A nanobody against a ray LC3C-like protein

The starting design was a 113-residue nanobody modelled against a helix and its neighbouring strand and loops on microtubule-associated proteins 1A/1B light chain 3C-like, from Batoidea. All structures and effects on binding described here were computed, not measured in a laboratory.

Target sequence: MAVVHRGQAQRFKHRKPFAARKGESTLIRSKYPQKVPVIVERYPGEVYLSSLERTKYLVPQDVIMGHFNAIIRSRLALTSSQTIYLVVKNRSLTNMSVTIGEVDQEFKDSDGFLYISYASQEMFGAS

Starting design: EVQLVESGGGVVQPGGSLRLSCVASRITYSLKVVAWYRQTPGNQRDWLATIDSSGSTMYADSVKGRFTVSRDNAKNTVYLQMNSLRPEDTALYYCRDVEYDYWGQGTLVTVSS

Residues are numbered sequentially along each chain, not by an antibody scheme. On the target helix, H67 formed hydrogen bonds with the binder's W47 and T50, while I71 lay against the binder's V33, V98 and E99. Salt bridges joined binder D52, R96 and E99 to target R73, D62 and R75, respectively. Each trial changed the best binder so far, called the parent sequence.

With S56L/Y100N/D101N, the first trial, affinity was predicted to stay about level. In CDR2, leucine made fuller contact with target S80. In CDR3, N100 lost the tyrosine's hydrogen bond to target R75, and N101 stayed against target P60. These effects may have been small or may have cancelled, and the changes were not kept.

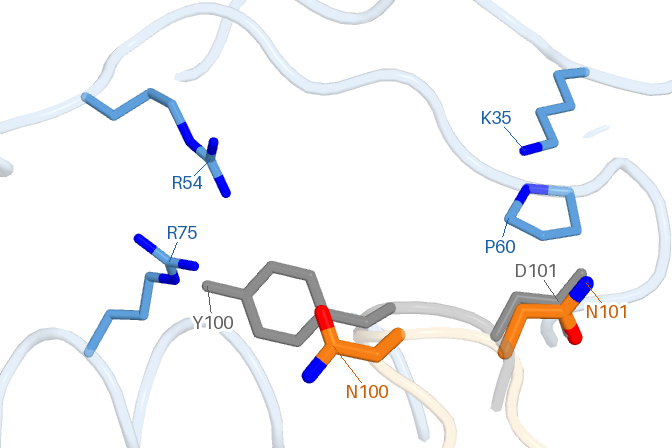
D101N and Y100N are shown near target P60 and R75, with old side chains gray, new ones orange and target residues blue. Dashes in these pictures mark polar contacts in a single prediction; the description keeps to bonds found in a majority of the models.

Against the parent sequence, A35S/Y100G/D101S was predicted to bind worse. The variant could not be placed confidently, so its contacts were unknown. A35 in CDR1 had only grazed target H67, whereas the CDR3 changes removed side chains that had met target R75 and P60, a plausible cost.

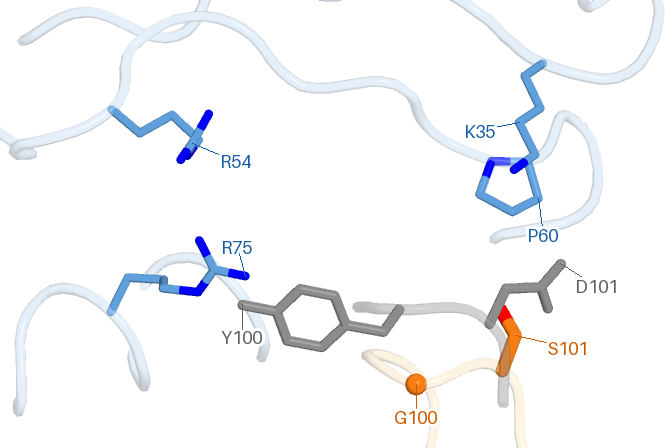
D101S and Y100G are shown with target P60 and R75.

The D101V form was predicted to grip the target less tightly. Aspartate had rested on target P60, and valine yielded no reliable complex. Added hydrophobicity alone was apparently insufficient here, perhaps because a short, branched side chain had the wrong shape.

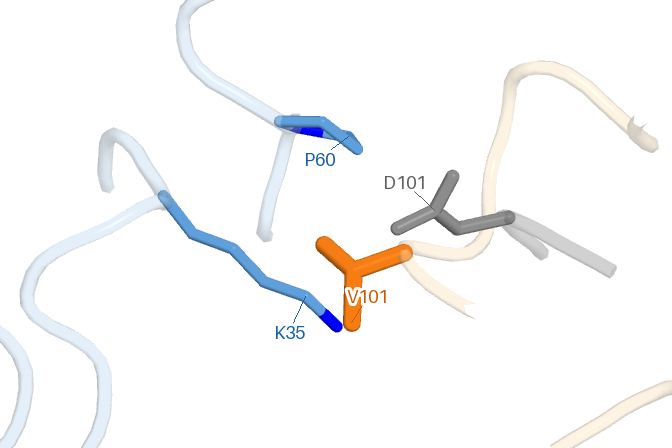
D101V is shown with target K35 and P60.

For A35L/T50D/E99G, the computed verdict was a loss, with no dependable placement. The changes put bulk and charge near target H67 and removed the glutamate that had touched target I71 and paired with R75. Any of these could have been responsible.

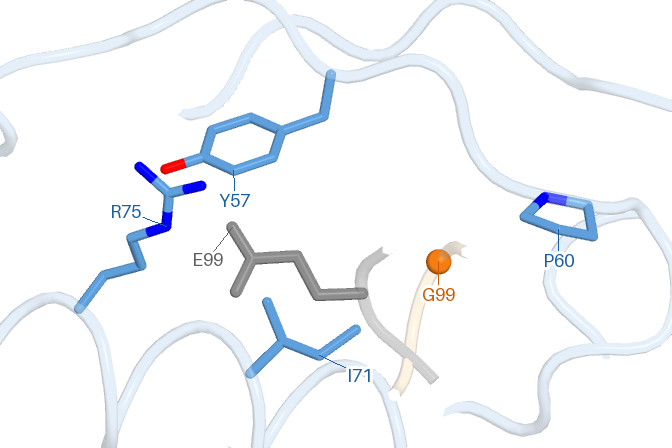
E99G, laid onto the earlier design's pose, is shown with target I71 and R75.

With T50E/D101Y, affinity was expected to decrease, and the binding geometry became uncertain. A long, charged side chain may have fitted poorly where T50, in CDR2, had met target H67, but its effect could not be separated from that of tyrosine near target P60.

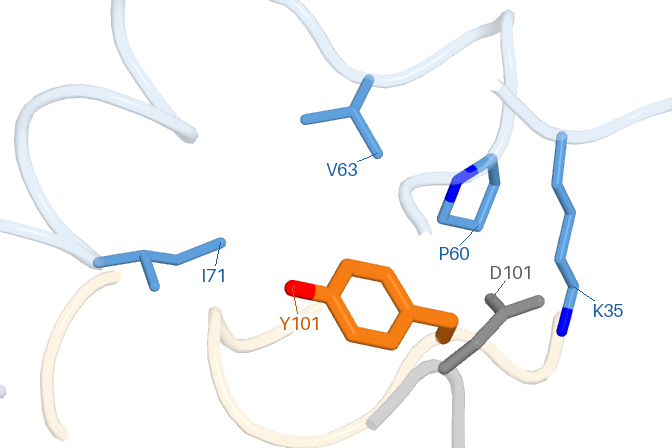
D101Y is shown with target P60, V63 and I71.

A35S/E99Q also came out worse than the parent sequence in prediction, without a trustworthy pose. Glutamine preserved the size of E99 but lacked the charge for its salt bridge to target R75. That was a possible cause, as was the more polar serine near target H67.

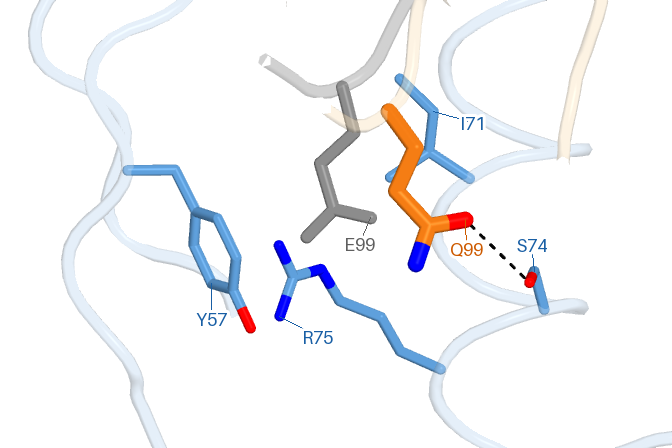
E99Q is shown with target I71 and R75.

The Y29S/V98L/D101F form was predicted to hold the target more tightly and became the parent sequence. F101 kept the contact with target P60 and extended to V63 and I71, a nonpolar patch suited to an aromatic ring. L98 lay against target H67 and I71 but gave up valine's contact with V63, and binder E99 no longer leaned on I71. Position 29 in CDR1 made no steady contact in either form. Better coverage of the patch seemed a likely explanation, though this trial isolated no single change.

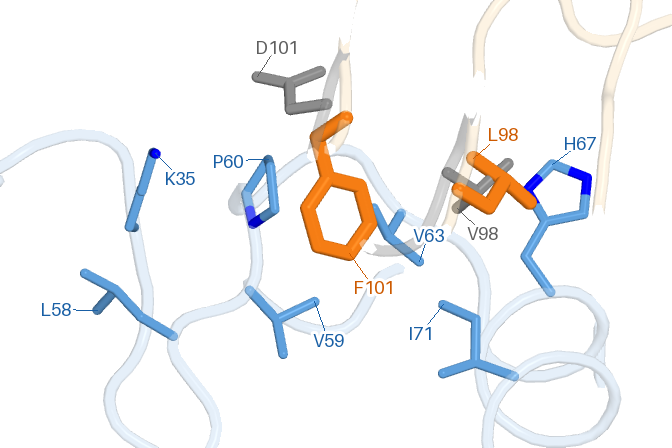
D101F and V98L are shown with target P60, V63, H67 and I71.

The predicted verdict on K32L/V33Y/S54L was a large loss, and no clear docking emerged. V33 in CDR1 had sat against target A70, where tyrosine may have been too large. The leucines, replacing polar side chains near target S74 and S80, could also have contributed.

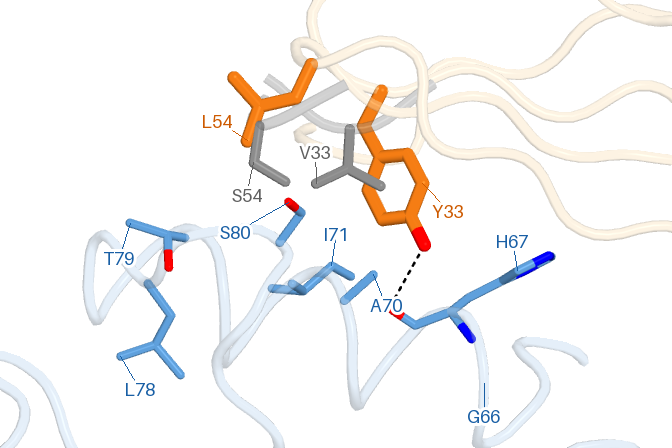
V33Y and S54L are shown with target A70, I71 and S80.

With T50V/F101D, predicted affinity rose sharply, and both changes were carried forward. Valine, shaped like threonine but lacking its hydroxyl, still lay against target H67, although the hydrogen bonds to that histidine from binder positions 50 and 47 disappeared. D101 retained only target P60, while binder V33, D52 and M58 gained contacts with target I71, A70 and M96, respectively. A nonpolar residue at position 50 may have seated the binder well enough to outweigh the missing ring.

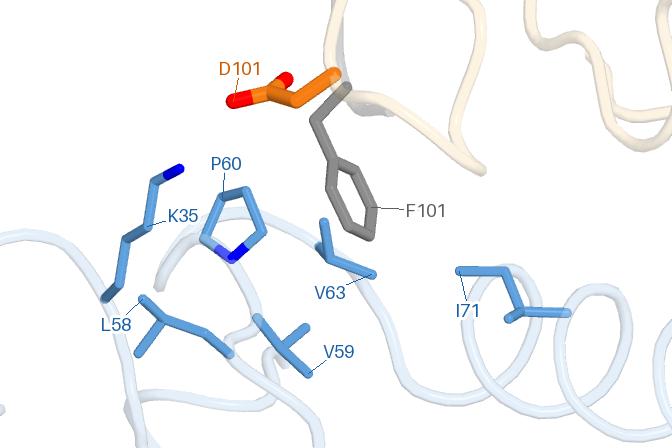
F101D is shown with target P60, V63 and I71.

Beside this new parent sequence, T28I/V50T/L98V was computed to be far worse and had no convincing placement. T28 in CDR1 had made no steady contact, so suspicion fell on the reversions, which restored a hydroxyl beside target H67 and shortened the side chain facing target I71.

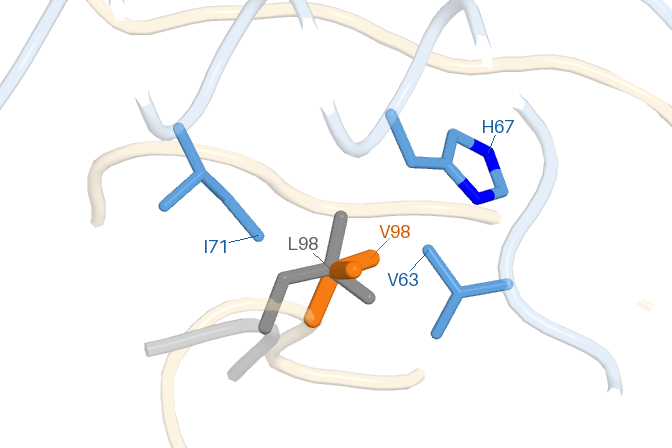
L98V is shown with target V63, H67 and I71.

The V50A form was predicted to grip far less tightly. Alanine still touched target H67, but binder D52 and M58 lost their contacts with target A70 and M96. Valine's bulk therefore appeared to matter, possibly by filling space and supporting the surrounding fit.

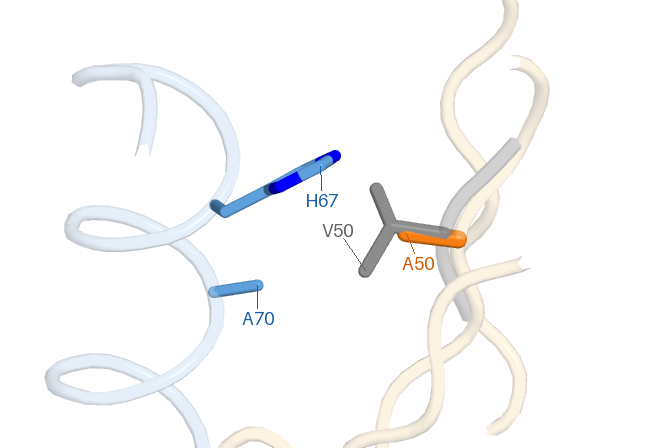
V50A is shown with target H67 and A70.

For V50T/D52I/E99L, the modelled result was a large loss, with no reliable complex. Besides returning threonine to target H67, this trial replaced the acidic partners of target R73 and R75 with hydrocarbon side chains, which could not offset the arginines' charge.

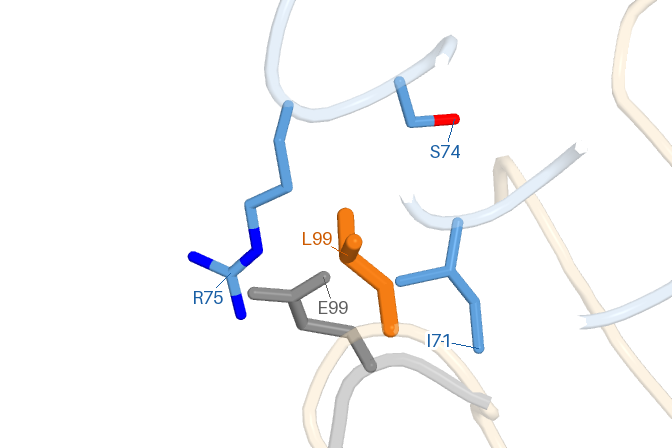
E99L is shown with target I71, S74 and R75.

With D52L alone, affinity was predicted to fall steeply, and the binder's position was again uncertain. This CDR2 aspartate had touched target A70 and paired with R73. Leucine could offer packing but no charge, which suggested that the salt bridge was important.

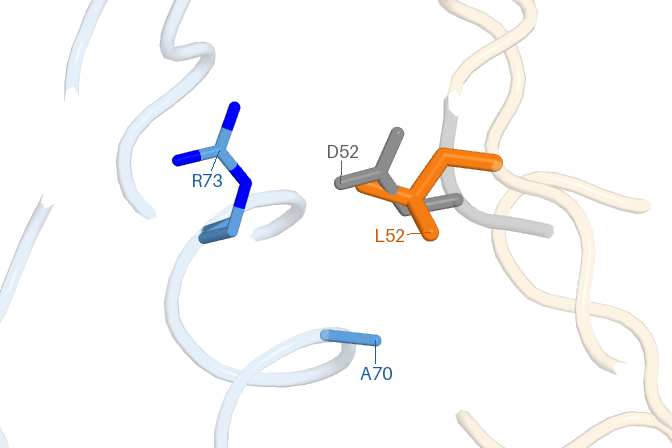
D52L is shown with target A70 and R73.

Relative to the parent sequence, V33E/S56G was predicted to be far worse and gave no credible pose. Glutamate brought charge to where valine had met the target's nonpolar A70 and I71, and glycine removed the hydroxyl from S56, by then a hydrogen-bond partner of target R73. Either change could have hurt.

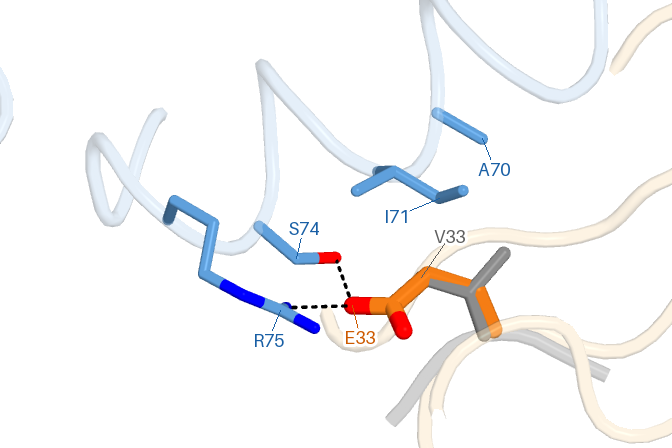
V33E is shown with target A70 and I71.

The D101F form was predicted to bind more tightly and became the parent sequence. The ring again spanned target P60, V63 and I71, although binder V33 lost contact with target I71, and binder D52 with target A70. This single change showed phenylalanine's own contribution, probably through a reach that valine lacked. It also pointed to T50V as the source of the gain from T50V/F101D.

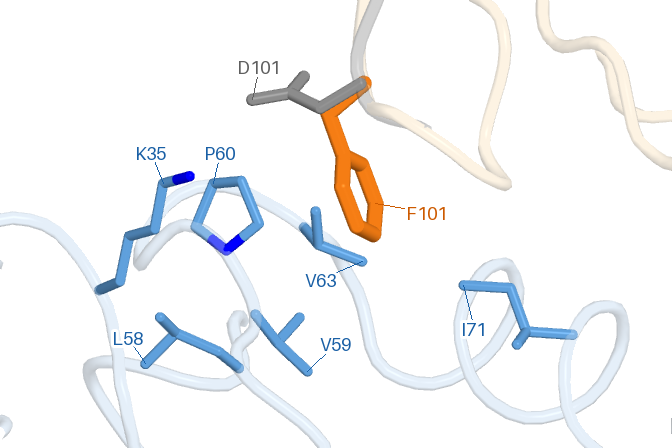
D101F is shown with target P60, V63 and I71.

The computed verdict on V50L/S53G/S56N, all in CDR2, was a loss. L50 reached target A70 as well as H67, G53 lost a faint contact with target S74, and N56 only brushed target R73 and S80, without serine's hydrogen bond. Binder D52 lost its salt bridge, binder S54 left target T79, and framework W47 replaced Y37 as the hydrogen-bond partner of target H67. The larger side chains may have displaced the loop.

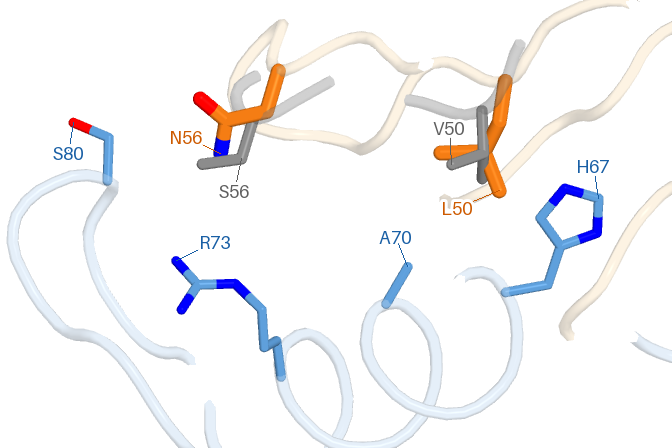
V50L and S56N are shown with target H67, A70, R73 and S80.

With L98R/F101S, affinity was expected to drop greatly, and no secure placement was found. Arginine introduced charge where leucine had met target H67 and I71, and serine removed the ring beside it. Together they probably dismantled the hydrophobic face of CDR3.

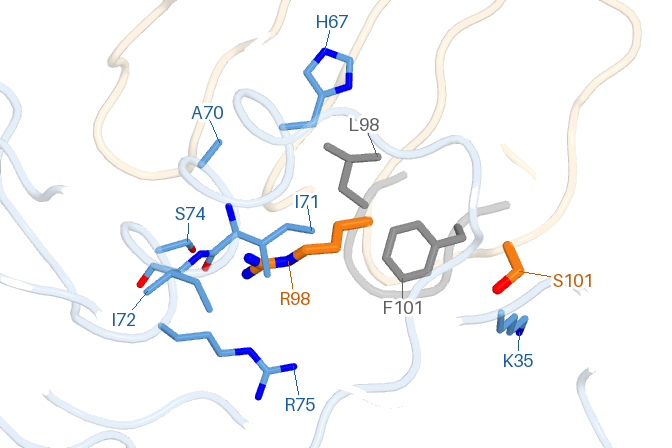
L98R and F101S, laid onto the earlier design's pose, are shown with target H67, I71 and R75.

The best design overall carried Y29S/T50V/V98L/D101F. It had a confidently modelled interface and was predicted to bind far better than the start.

Final design: EVQLVESGGGVVQPGGSLRLSCVASRITSSLKVVAWYRQTPGNQRDWLAVIDSSGSTMYADSVKGRFTVSRDNAKNTVYLQMNSLRPEDTALYYCRDLEYFYWGQGTLVTVSS

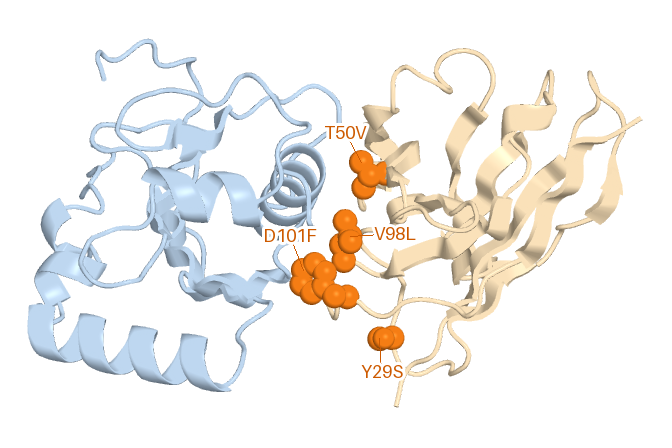
The final complex is shown with the target pale blue, the binder pale orange and the side chains that differ from the start as orange spheres.

The predictions favored a closely fitted nonpolar centre on the binder: valine at 50 against target H67, phenylalanine at 101 across target P60, V63 and I71, and, on evidence from combined changes only, leucine at 98 and valine at 33 along the helix. Around that centre they favored retaining binder D52 and S56 opposite target R73, and binder E99 opposite target R75. Binder Y37 and W47 at target H67, M58 at target G66 and R96 at target D62 completed the interface but were never varied. The predictions went against designs that put charge into the centre, removed the acidic partners of the target's arginines, enlarged position 33, or made position 50 smaller, larger or more polar than valine.